# Designing a minibinder for an arsenate reductase

A protein surface that mixes charged and oily groups poses a chemical problem. Covering hydrocarbon is generally favorable, but covering a charge strips away its water, and the binder must offer something in return. Our target, an arsenate reductase from Rhodanobacteraceae, has such a site, with glutamates and arginines lying among leucines and prolines.

All structures here are computed, and each change in binding is a model's estimate of interface quality, not a measurement.

Target sequence: MAEAAVLYGLAGTDACRKACAWLDRFGHAYRFVDTQRERPAPEALKAWAQAAGGWDALADRSGRAWKGLLPQRRNPESDPEWTLLIREHPGVLRQPLAVLADGTLLLGFTGGQYEKRFGKGRATA

Starting binder, 63 residues: MSEAEAVALLDRLVRKYAEQGLNLEQIYEKLKEPPGEEVFKALSPEAFWIRFKKYARKYGAMQ

The starting binder meets the target mainly through two helices. On helix 2, L24 rests against target E81, E25 forms a salt bridge with target R87, and Y28 lies against target L84 while hydrogen bonding to E88. On helix 4, W49 contacts target L70, R73 and L84, K53 pairs with target E77 and E81, and R57 also pairs with E77. Near the binder's C terminus, M62 makes a backbone hydrogen bond to target S78.

Each candidate is made from the current lead, the best design so far, and compared with it. Mutations always refer to the binder.

## E25→I and Y28→E

As a result of E25→I and Y28→E, predicted affinity decreases sharply. Isoleucine reaches target P42, P80 and T83, but gives up the salt bridge to R87 and the hydrogen bond to T83. Glutamate at 28 still touches target L84, yet places a negative charge beside E88, where tyrosine offered a hydrogen bond. Lost pairing and new repulsion are both plausible causes, and this candidate cannot separate them.

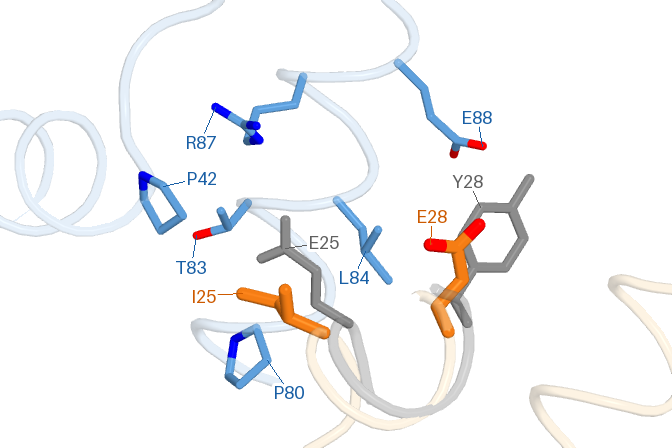
E25→I and Y28→E near target P42, P80, T83, L84, R87 and E88, with old side chains gray, new ones orange and target residues blue. These views use one predicted model apiece and draw its polar contacts as dashes; only those that persist from model to model count as bonds in the text.

## I50→Y

The predicted effect of I50→Y on binding is neutral. Isoleucine on helix 4 rests against target Q72, whereas the larger tyrosine only grazes it. The extra bulk finds no new partner, and the original contact seems to contribute little.

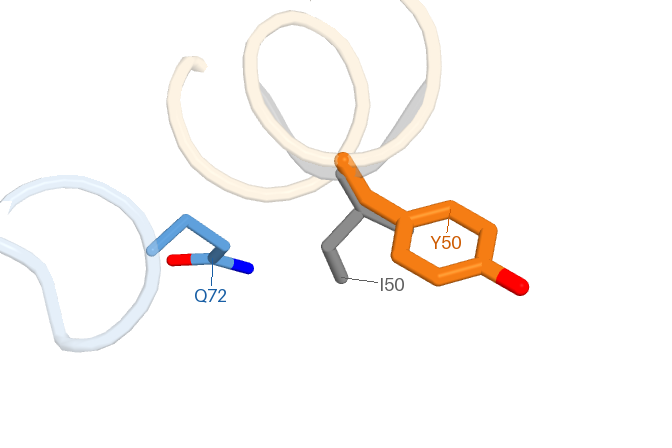
I50→Y beside target Q72.

## R57→K

Of the two, the current lead and the R57→K candidate, neither is predicted to bind appreciably better. Lysine preserves the salt bridge to target E77, so in this setting either positive group appears to serve. Nearby, binder K53 moves its hydrogen bond from the backbone of target Q72 to that of N75.

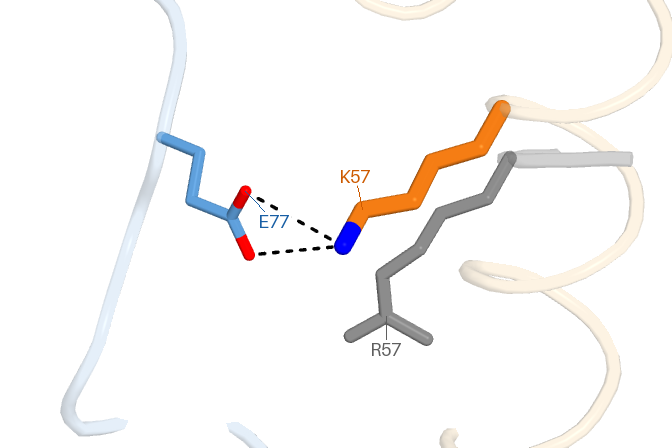
R57→K beside target E77.

## L24→K

Predicted affinity after L24→K stands far below that of the current lead. Leucine lies against target E81, so a lysine might seem a natural partner, but the model cannot place this binder with confidence. There are therefore no reliable new contacts to read. One possibility is that this position is too enclosed to accommodate a charge.

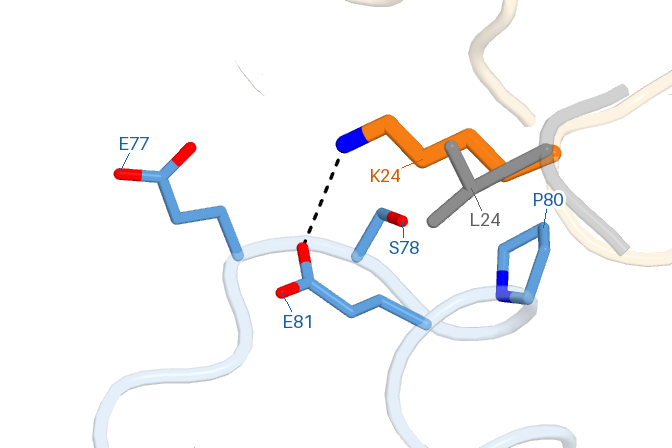
L24→K with target E77, S78, P80 and E81.

## L24→Q and Y28→F

With L24→Q and Y28→F together, predicted affinity holds. Glutamine contacts target P80 and E81 and adds a hydrogen bond to S78. Phenylalanine keeps the ring against target L84 and E88 but cannot hydrogen bond to E88. Position 24 can apparently take a neutral polar group, and the tyrosine hydroxyl may be dispensable, although a gain at one position could mask a loss at the other.

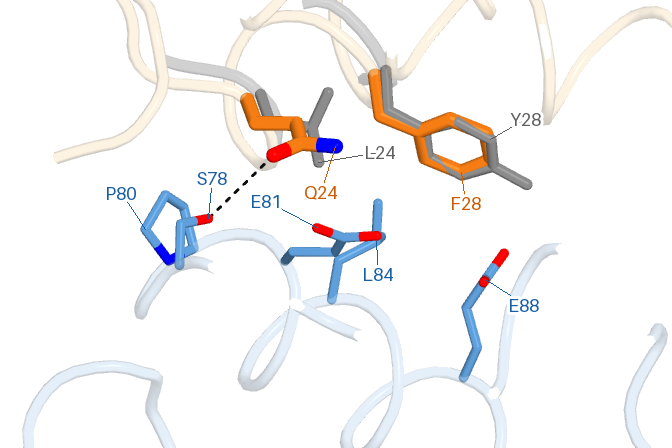
L24→Q and Y28→F among target S78, P80, E81, L84 and E88.

## E25→I and Y28→G

The predicted effect of E25→I with Y28→G is strongly negative, and no dependable bound arrangement emerges. Isoleucine cannot pair with target R87, while glycine removes the ring covering target L84 and tends to destabilize helices. Both candidates carrying E25→I fare badly, but both also lose the ring, so the blame cannot be assigned.

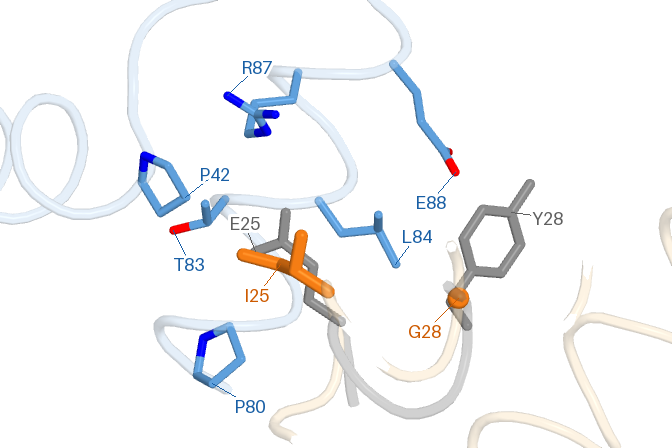
E25→I and Y28→G with target P42, P80, T83, L84, R87 and E88.

## W49→Y

Between the current lead and the W49→Y candidate, the prediction finds little to choose. Tyrosine retains contact with target R73 and loses L70 and L84, but it now lies against E81 and hydrogen bonds to it. The polar gain may offset the smaller ring. The starting design remains the lead.

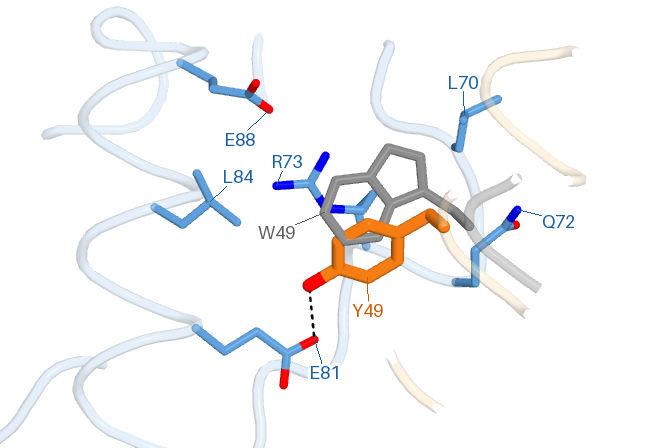
W49→Y amid target L70, Q72, R73, E81, L84 and E88.

## M62→L

Predicted affinity after M62→L stands above that of the current lead. The backbone hydrogen bond to target S78 survives, while the side chain shifts from target E77 to E81. Elsewhere, binder L24 reaches target L84 and binder E46 settles against target L70 and Q72, although a few contacts lapse, including the hydrogen bond from binder E25 to target T83.

Leucine is branched and less flexible than methionine, so it may seat the tail more firmly against the hydrocarbon part of E81. This candidate becomes the lead.

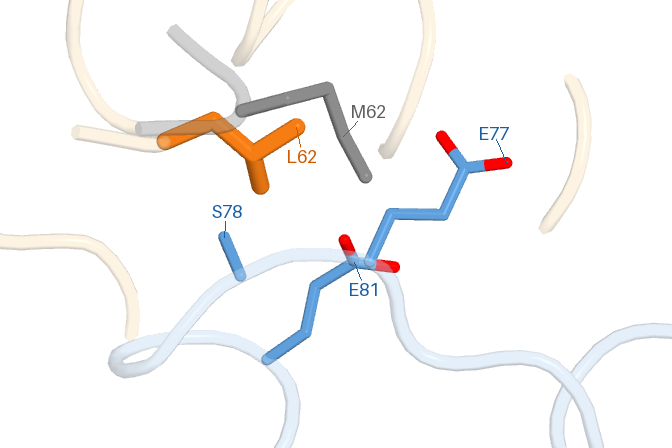
M62→L beside target E77, S78 and E81.

## R57→Q and L62→N

As a result of R57→Q and L62→N, predicted affinity decreases. Neutral glutamine loses the salt bridge to target E77. Asparagine keeps the backbone hydrogen bond to target S78, which needs no particular side chain, but no longer covers E81. Binder L24 also loses target L84. Either mutation could account for the decline, and the lead keeps R57 and L62.

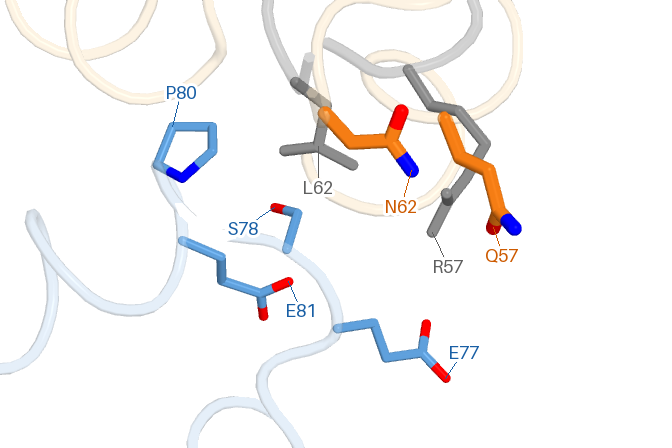
R57→Q and L62→N with target E77, S78, P80 and E81.

## D11→E and F40→R

The predicted effect of D11→E with F40→R is positive. Neither position, on helices 1 and 3 respectively, makes lasting contact with the target before or after. The visible change is at binder W49, which gains contacts with target Q72 and E81.

Glutamate favors helices more than aspartate does, and arginine adds positive charge to a binder facing several glutamates. These are only possible reasons, since direct contacts do not explain the gain and neither mutation is tested alone. Both are carried into the new lead.

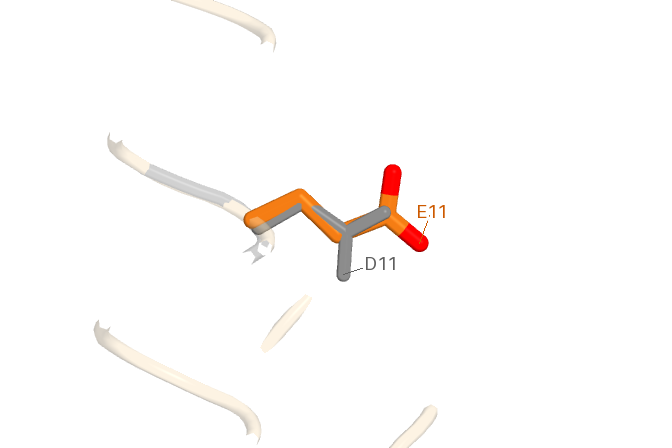
D11→E, with no target residue near enough to be drawn.

## P45→A

Of the two, the current lead and the P45→A candidate, the better predicted binder is the current lead. Proline and alanine both merely brush target L70, but binder W49 loses its contacts with target Q72 and E81. Proline restricts the backbone early in helix 4, and so may help position the tryptophan one turn along.

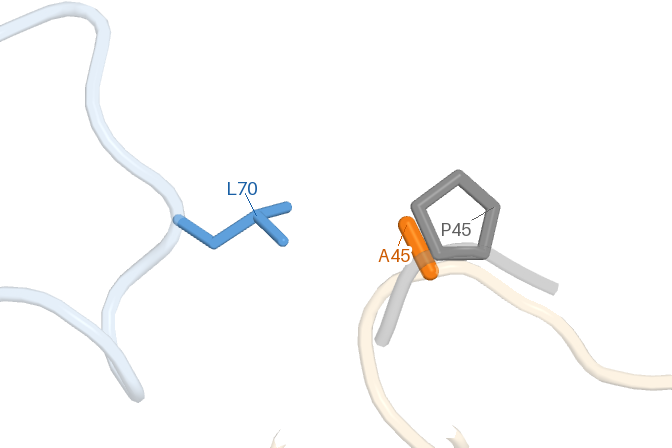
P45→A near target L70.

## I50→T

Predicted affinity after I50→T stands about level with that of the current lead. Threonine makes only glancing contact with target Q72, as tyrosine did, which again suggests a tolerant position. Binder W49 loses target Q72 and E81 here too, so those contacts alone cannot explain the preceding outcomes. The lead keeps isoleucine.

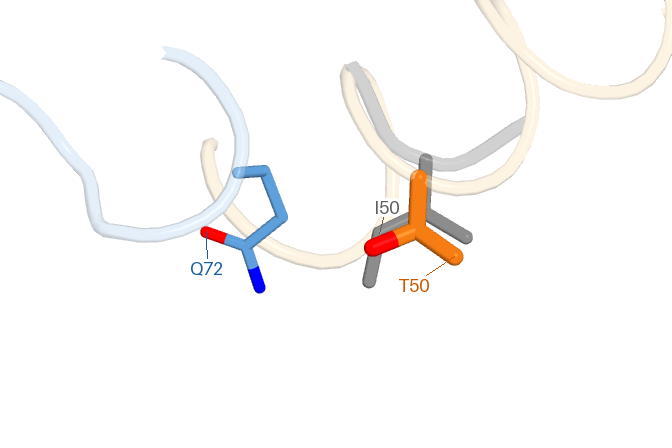
I50→T beside target Q72.

## E46→I

As a result of E46→I, predicted affinity falls steeply. Glutamate on helix 4 lies against target L70 and Q72, while isoleucine keeps only L70. Contacts also lapse farther away, between binder L24 and target L84 and between binder L62 and target E81. A greasier residue beside a leucine looks attractive, but the longer, polar glutamate may suit the neighboring glutamine better and help set the angle of the whole binder.

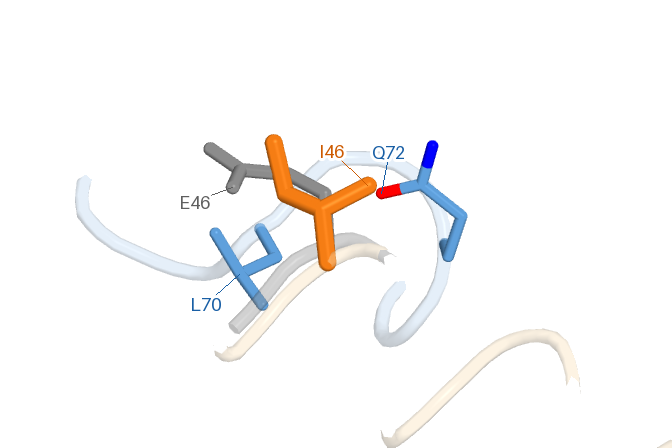
E46→I beside target L70 and Q72.

## A8→R and E37→A

The predicted effect of A8→R with E37→A is neutral. These positions on helices 1 and 3 stay clear of the target, and the interface contacts are unchanged. The pair makes the binder more positive without evident benefit, which argues against net charge as a simple route to improvement. Neither mutation is kept.

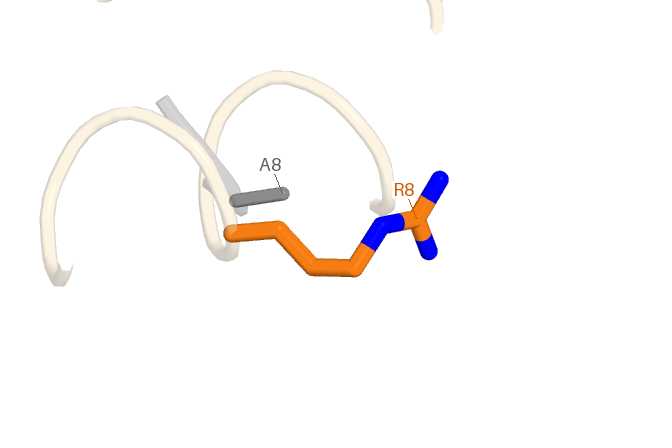
A8→R, with no target residue within drawing range.

## L9→E and R57→K

Between the current lead and the candidate with L9→E and R57→K, the prediction favors the lead. Position 9 on helix 1 does not engage the target in either form. Lysine at 57 now scarcely reaches target E77, and binder L24 loses target L84. Because R57→K alone was tolerated in the starting design, suspicion falls on L9→E, which may disturb the binder's own packing. The lead has changed since then, however, so lysine may share the cost.

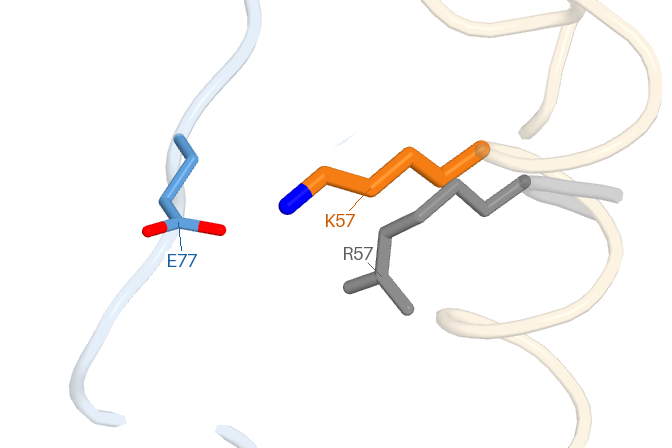
R57→K near target E77.

## K32→L and P45→A

Predicted affinity after K32→L and P45→A stands far below that of the current lead. Position 32 on helix 2 has no persistent target partner with either side chain, and position 45 still only skims target L70. Both W49 and L62 of the binder lose contact with target E81. P45→A alone costs less on this same lead, which suggests that K32→L adds harm by some indirect route.

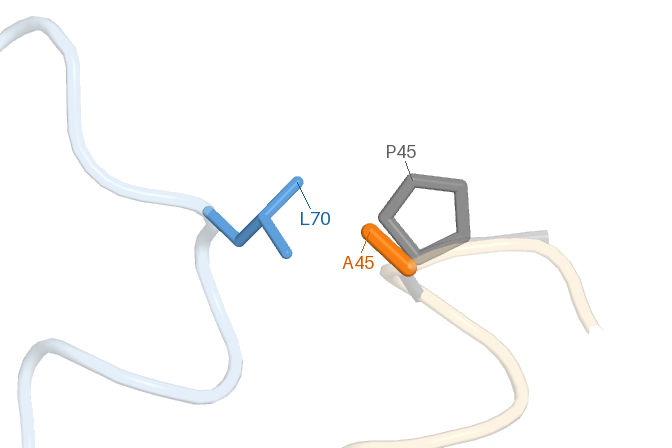
P45→A near target L70.

## The best design

The best design carries D11→E, F40→R and M62→L. It is predicted to bind far better than the starting design, and its interface is modelled with confidence.

Final sequence: MSEAEAVALLERLVRKYAEQGLNLEQIYEKLKEPPGEEVRKALSPEAFWIRFKKYARKYGALQ

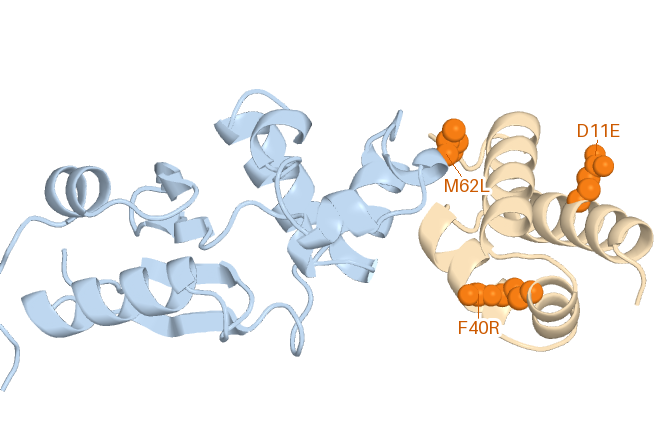
The final complex, with the target pale blue, the binder pale orange and side chains that differ from the start as orange spheres.

## What this target wants

On binder helix 2, the predictions favor an uncharged residue at 24, against target P80, E81 and L84. They also favor glutamate at 25, which pairs with target R39 and R87 in the best design, and an aromatic ring at 28 over target L84 and E88. The evidence for 25 and 28 comes only from combined mutations.

On helix 4, they favor proline at 45, glutamate at 46 against target L70 and Q72, and tryptophan or tyrosine at 49, while position 50 is permissive. Positive side chains at 53 and 57 complement target E77 and E81, though 53 is never varied. In the tail, leucine at 62 is preferred, covering target E81 while its backbone bonds to S78. Away from the interface, E11 and R40 are favored as a pair.

The predictions disfavor lysine at 24, isoleucine at 46, alanine at 45, and removing the charge at 25 together with the ring at 28. They also disfavor neutral amides at 57 and 62 together, and suggest caution with glutamate at 9 and leucine at 32, even though neither touches the target.